Client: A lysine on one of the target's loops stands out, touched by both CDR2 and CDR3 of my nanobody. The target is a YtkA-like domain-containing protein from Bacillales.

Target sequence: MKKIAGFVLLAGILLTGCGSDNDWVANVQAPAQYIGEQELPITIEIKEQGQPVTGLQVKAQFEMKKMDHGKVEAMFTDGGNGTYTGKVKLPMGGEWLVNVNMSNGKRTEEQTLQFKTERVEAK

Starting nanobody: QVQLVESGGGLVQAGGSLRLSCAASGRTGRLAAMGWFRQAPGKEREFVAAIDLFFGTTYYADSVKGRFTISRDNAKNTVYLQMNSLKPEDTAVYYCAAGRRGRFYLEDPESYNYWGQGTQVTVSS

This is the structural model for those sequences.
């Protein structure tokens, strides 16, 4: 009788909610590399208590972490599954801060995220 | 750190119109929304209208939908409330309010950090 060696790490942290609504939690995904003249596709995944949140208006402002080159702004389109997609033309690679603004018309939230990308030349 | 200055209140006959203005000054770069609340004698303050300064989305109380329009100046930091087809029950002190970015509920007065002094609107029959 072959036993599957598995151990379950239970994180015993109980989160006690204190508000009427839970936070929208955003995560950003970007390609690690992009070709300098092309728009970079960005994905923002939004969840509430681990469940996808659909139907939001999503706009993000991009700025470099170490340099002031102003802000680049993009609107994001809901794919219908809590995954929001947009395209942005960045002047250079590096570390980027992404200020994500989310709204359902009555409620808005803001979250700052980060990603890193490298600008490469076309082969 | 934000100052709100309202103007445009007054006396008007039922069926008439007024336009309220609210100018925000100071550290306005982190404002998420601006809106209008009103308080009639003997009643609690109630939500009227708000505009999300980031998305431009407007939201109205059911009692004013189709009669009132909230808008903002292209220069931003100033909002207007166009009030048409006014009724005696619209008589109240109208307060401008603004709130900072973060978790924000447009119709909830507790989301708003800054308040104007109020302007009286009186609608006579």
């Amino acid at each position: 009788m072959k036993k599957i060696a598995g151990f379950v790490l239970l994180a015993g942290i109980l989160l006690t909610g204190c508000g009427s609504d839970n936070d929208w939690v955003a995560n950003v995904q970007a390609p690690a590399q992009y070709i300098g003249e092309q728009e970079l596709p960005i994905t923002i995944e939004i969840k509430e208590q681990g469940q996808p949140v659909t139907g939001l208006q999503v706009k993000a402002q991009f700025e470099m972490k170490k340099m002031d080159h102003g802000k680049v702004e993009a609107m994001f389109t809901d794919g219908g599954n809590g995954t929001y997609t947009g395209k942005v033309k960045l002047p250079m690679g590096g570390e980027w801060l992404v200020n994500v603004n989310m709204s359902n018309g009555k409620r808005t939230e803001e979250q700052t995220l980060q990603f890193k990308t490298e600008r490469v030349e076309a082969k | 750190q934000v100052q709100l200055v309202e103007s445009g209140g007054g006396l008007v006959q039922a069926g008439g119109s007024l336009r309220l203005s609210c100018a925000a000054s100071g550290r306005t770069g982190r404002l998420a929304a601006m809106g209008w609340f009103r308080q009639a004698p003997g009643k609690e303050r109630e939500f009227v209208a708000a505009i999300d300064l980031f998305f431009g989305t407007t939201y109205y109380a059911d009692s004013v939908k189709g009669r009132f329009t909230i808008s903002r100046d292209n220069a931003k930091n100033t909002v207007y409330l166009q009030m048409n087809s006014l009724k005696p029950e619209d008589t109240a002190v109208y307060y401008c309010a603004a709130g900072r970015r973060g978790r924000f509920y447009l119709e909830d007065p507790e989301s708003y950090n800054y308040w104007g002094q109020g302007t009286q609107v009186t609608v006579s029959s």

Consultant: That is the target's K106, with numbering sequential along each chain. The site also includes neighbouring strands and a loop near the target's D23. Every structure and binding effect here is computed rather than measured.

Client: What does Y105V in CDR3 do?

Consultant: Predicted affinity is about the same. The tyrosine hydrogen-bonds to the target's D21 and rests against its D21 and R107. Valine keeps only the R107 contact, while binder F104 gains one with target T108. The D21 bond seems dispensable.

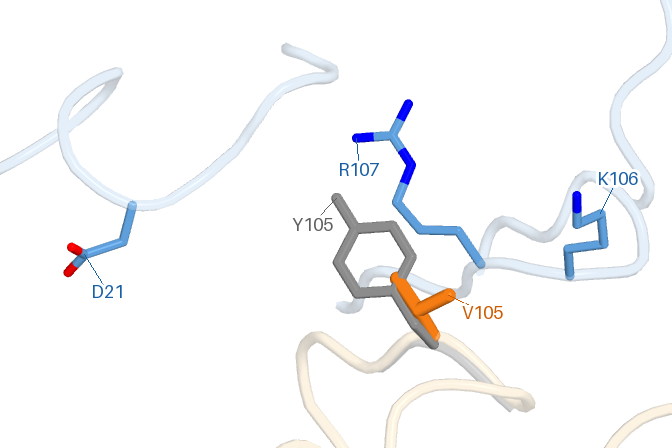
Y105V beside the target's D21, K106 and R107, with the old side chain gray, the new one orange and target residues blue. Only one of the repeated predictions is pictured each time, with dashes for its possible hydrogen bonds; the text goes by what most predictions agree on, which may be fewer bonds.

Client: And R103Y, also in CDR3?

Consultant: The predicted effect is negative. Arginine forms salt bridges with the target's D23 and E109, despite the like charge of its R107 nearby. Tyrosine touches the target's D21, R107 and E109, but a neutral ring probably cannot make up for the lost charge pairs.

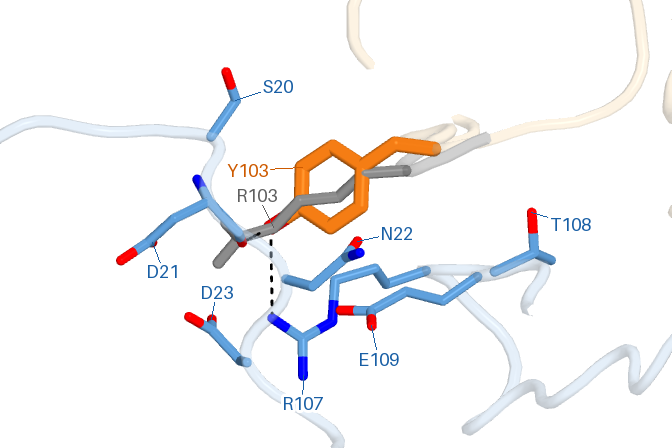
R103Y with the target's D21, D23, R107 and E109.

Client: What about Y59Q in CDR2?

Consultant: The model sees no real change. Glutamine trades tyrosine's hydrogen bond to target K106 for one to the backbone of target G105, and lies against both. The exchange looks even, and the parent sequence stays.

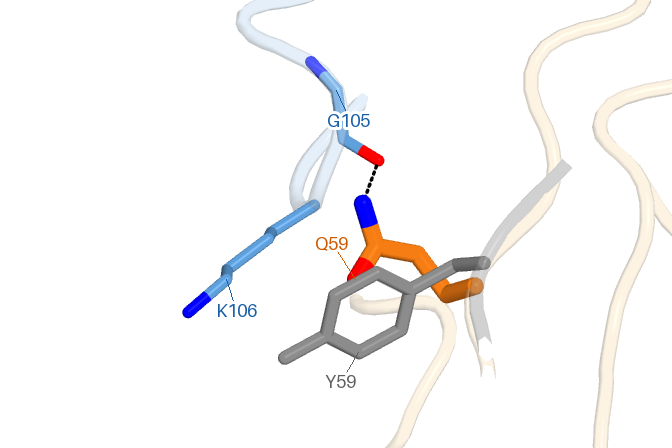
Y59Q with the target's G105 and K106.

Client: How does F104A in CDR3 fare?

Consultant: It is predicted to bind worse. The backbone hydrogen bond to target T108 survives, while binder F54 loses its packing on target K59 and binder F55 reaches target M75. These indirect shifts do not clearly explain the drop.

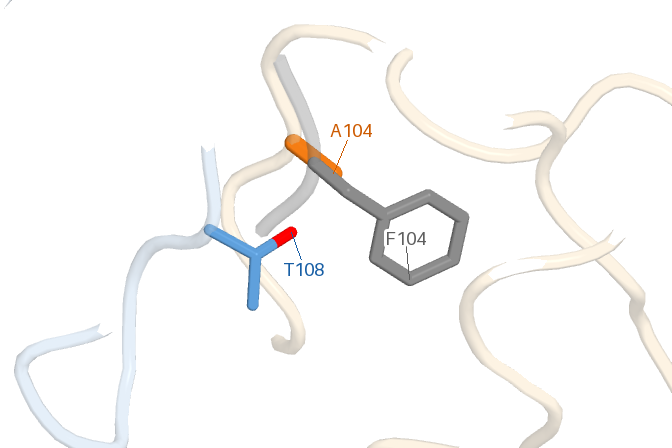
F104A with the target's T108.

Client: Suppose the swap is L106I in CDR3.

Consultant: Predicted binding holds level. Isoleucine keeps the backbone hydrogen bond to target K106 but gives up leucine's packing there. Binder Y59 also loses its packing on that lysine, and binder T57 its bond to target Q57, apparently at little cost.

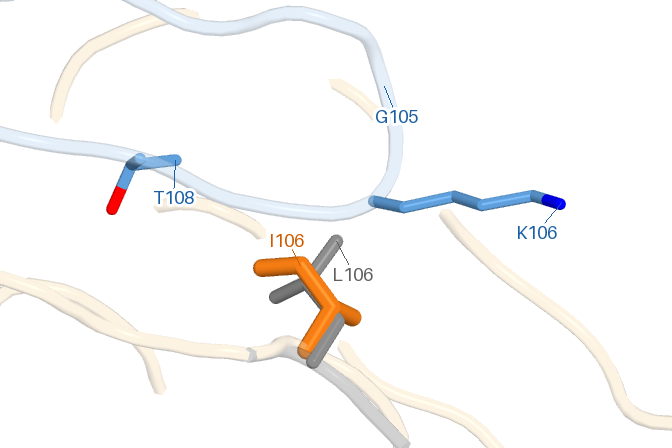
L106I with the target's G105, K106 and T108.

Client: What happens with F55N in CDR2?

Consultant: The nanobody is far less likely to bind, by the model. Phenylalanine lies across two target strands, covering Q57, V58, K59, N101, M102 and S103. With asparagine, no reliable arrangement emerges. A small polar group presumably cannot replace that broad, flat surface.

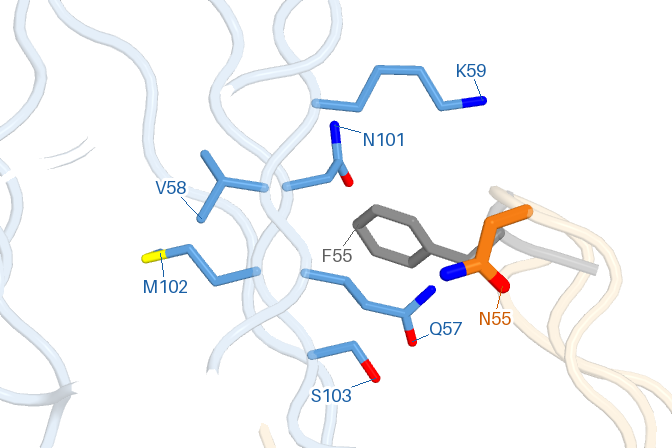
F55N laid onto the parent's pose, with the target's Q57, V58, K59, N101, M102 and S103.

Client: And F55R together with R101K in CDR3?

Consultant: Predicted affinity is much lower. The pair removes the ring and alters the arginine that forms a salt bridge with target E110, and the model cannot place the binder convincingly. The previous step makes the lost ring a suspect, though neither swap is isolated.

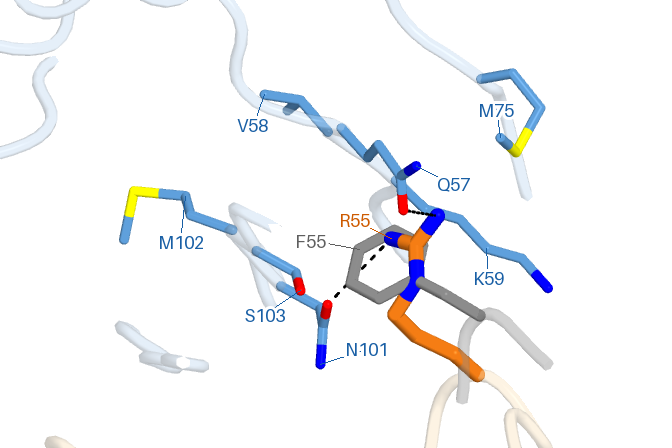
F55R with the target's Q57, K59, M75, N101 and S103.

Client: What of F104V with E107D, both in CDR3?

Consultant: Together they are predicted to boost binding. Valine keeps the backbone bond to target T108 and adds side-chain contact. Aspartate forms a salt bridge with target K106, where glutamate has no steady partner. Binder D52 gains a hydrogen bond to target T108, and binder G102 a backbone bond to target E110, although binder R30 loses its salt bridge there. The credit cannot be divided, and both swaps enter the parent sequence.

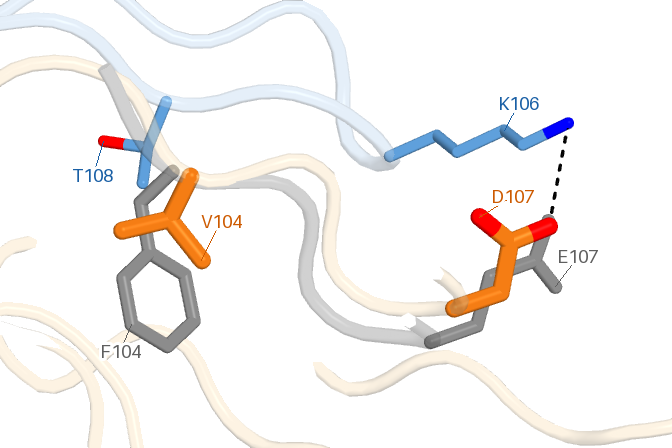
F104V and E107D with the target's K106 and T108.

Client: How does R103Y do on this new parent?

Consultant: The predicted effect is strongly negative. The salt bridges to target D23 and E109 disappear again, and tyrosine touches only E109. Both results suggest that this acidic spot favors a positive charge.

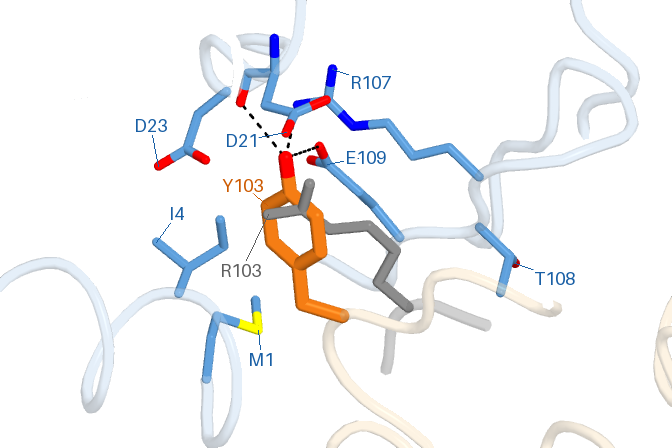
R103Y with the target's D21, D23, R107 and E109.

Client: Take D52N in CDR2 with R101Y in CDR3.

Consultant: That design is predicted to bind worse. Asparagine only grazes the target's S103 and T108, losing aspartate's hydrogen bond to T108. Tyrosine still meets target E110 but cannot form a salt bridge. Binder T57 also loses its contacts. Either swap could be responsible.

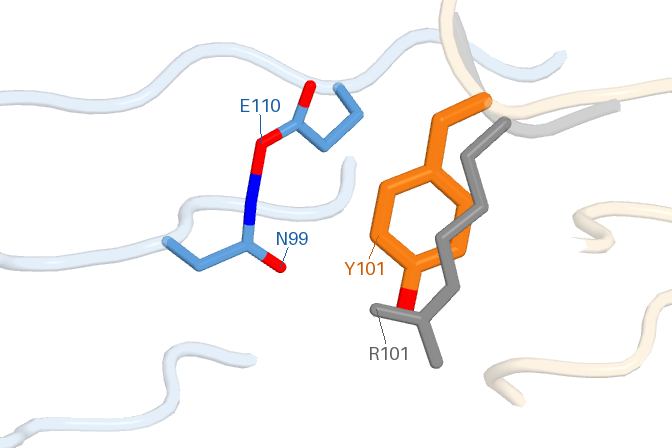
R101Y with the target's N99 and E110.

Client: What does F55W do?

Consultant: It is predicted to diminish binding. Tryptophan covers much the same patch, reaching target M75 and leaving target M102. Hydrogen bonds from binder I-strand-facing CDR2 also go: F54 to target K59, and T57 to target Q57. The larger ring may nudge the loop out of place.

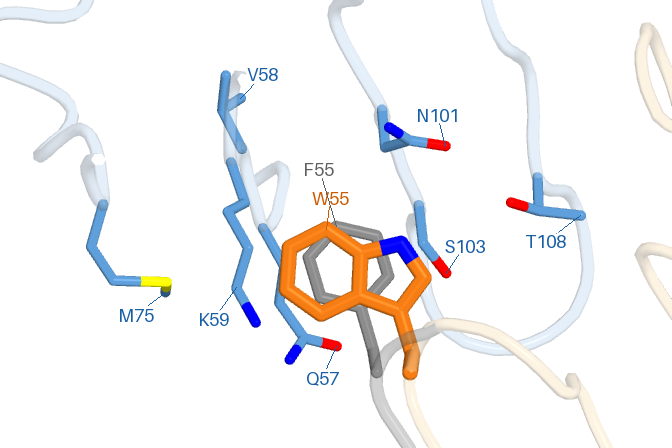
F55W with the target's Q57, V58, K59, M75, N101 and S103.

Client: And its neighbour, with F54I?

Consultant: Predicted affinity is higher. Like phenylalanine, isoleucine bonds through its backbone to target K59 and sits against target N101. Binder R30 regains its salt bridge with target E110, while binder D52 loses its bond to target T108. The contacts leave the gain largely unexplained, but the ring is evidently unnecessary. F54I joins the parent sequence.

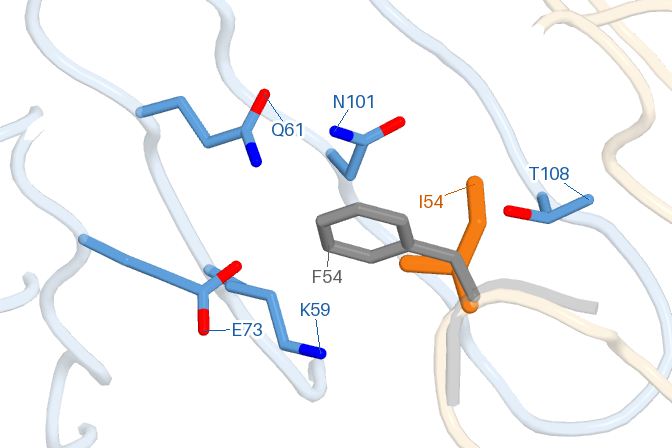
F54I with the target's K59, Q61 and N101.

Client: What about I54L combined with F55T?

Consultant: By the model, this is far less likely to bind. No trustworthy pose remains to show the contacts that these CDR2 residues make with the target's strands. Threonine's small size is a plausible cause, given the other swaps of F55, but leucine's share is unknown.

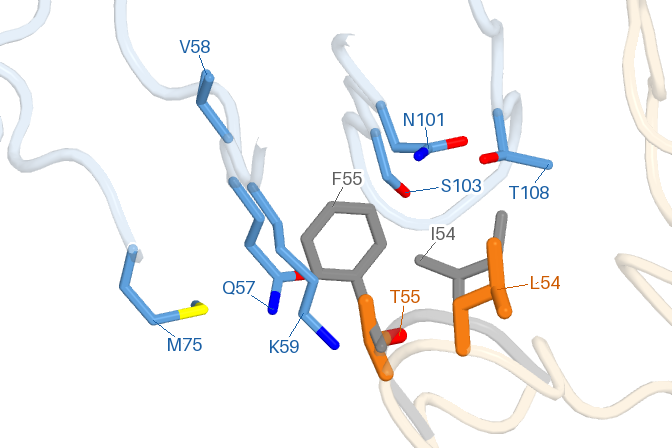
I54L and F55T laid onto the parent's pose, with the target's Q57, K59, N101 and S103.

Client: How about T57S in CDR2?

Consultant: The predicted effect is neutral. Serine's hydroxyl keeps the hydrogen bond to target Q57, and only the contact with target G105 goes. Threonine's methyl seems to add little, and the parent sequence is unchanged.

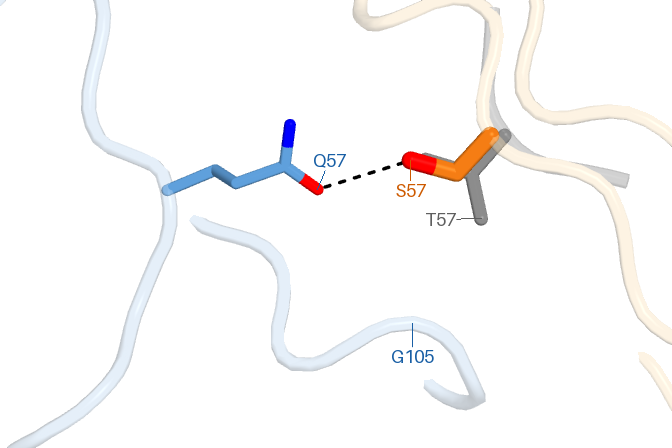
T57S with the target's Q57 and G105.

Client: And Y105D in CDR3?

Consultant: The predicted effect is positive. Aspartate gives up tyrosine's contacts with target D21, but stays against target R107 and forms a salt bridge with it. Binder D52 bonds to target T108 again, and binder R103 gains a hydrogen bond to target N22. Since valine makes no difference here on the earlier parent, the charge is the likely advantage. This swap is carried forward.

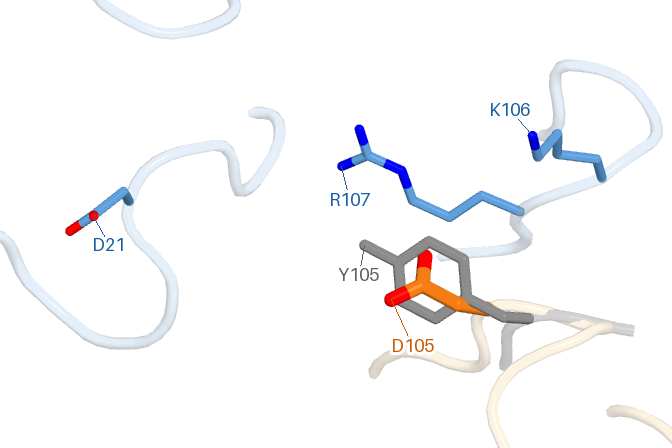
Y105D with the target's D21, K106 and R107.

Client: What does D52L in CDR2 give?

Consultant: Predicted affinity is lower. Aspartate hydrogen-bonds to the target's S103 and T108, whereas leucine merely leans on T108. Binder I54 loses its backbone bond to target K59, and binder D105 its salt bridge. Those two hydroxyls probably suit a hydrogen-bond acceptor better than a hydrocarbon.

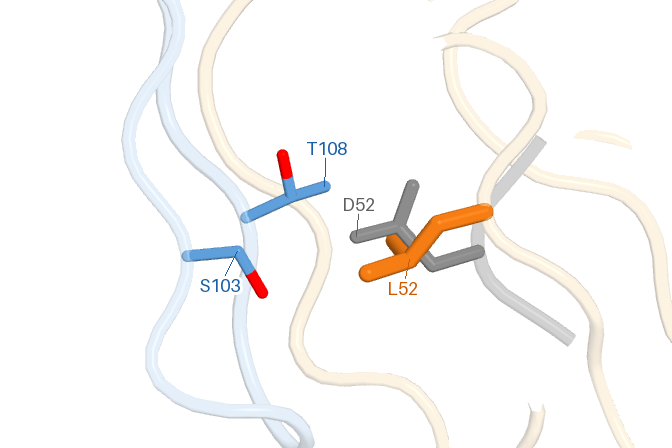
D52L with the target's S103 and T108.

Client: Which design comes out best overall?

Consultant: The one carrying F54I, F104V, Y105D and E107D. It is predicted to bind far better than the start, with a confidently modelled interface.

Final sequence: QVQLVESGGGLVQAGGSLRLSCAASGRTGRLAAMGWFRQAPGKEREFVAAIDLIFGTTYYADSVKGRFTISRDNAKNTVYLQMNSLKPEDTAVYYCAAGRRGRVDLDDPESYNYWGQGTQVTVSS

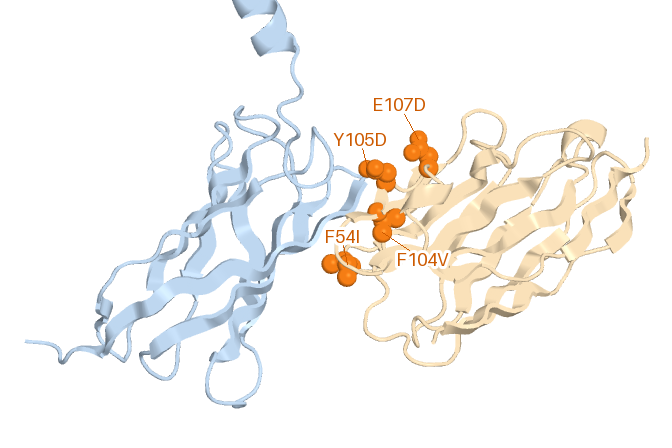
The whole final complex, with the target pale blue, the binder pale orange and the side chains that differ from the start as orange spheres.

Client: So what does this target want from a binder?

Consultant: The predictions favor phenylalanine at binder position 55, spread over the target's strands, with isoleucine beside it at 54 and aspartate at 52 facing target S103 and T108. In CDR3, they favor backbone bonds from positions 102, 104 and 106 to the target's E110, T108 and K106. Charges should complement the target: arginine at binder 103 for its D23 and E109, aspartate at binder 105 for its R107, and probably arginine at binder 101 for its E110.

Valine at binder 104 and aspartate at 107 are favored only as a pair, and the latter's salt bridge is not evident in the final model. Binder positions 57, 59 and 106 tolerate the swaps tried. The predictions argue against polar or larger replacements for F55, tyrosine at 103, alanine at 104 and leucine at 52.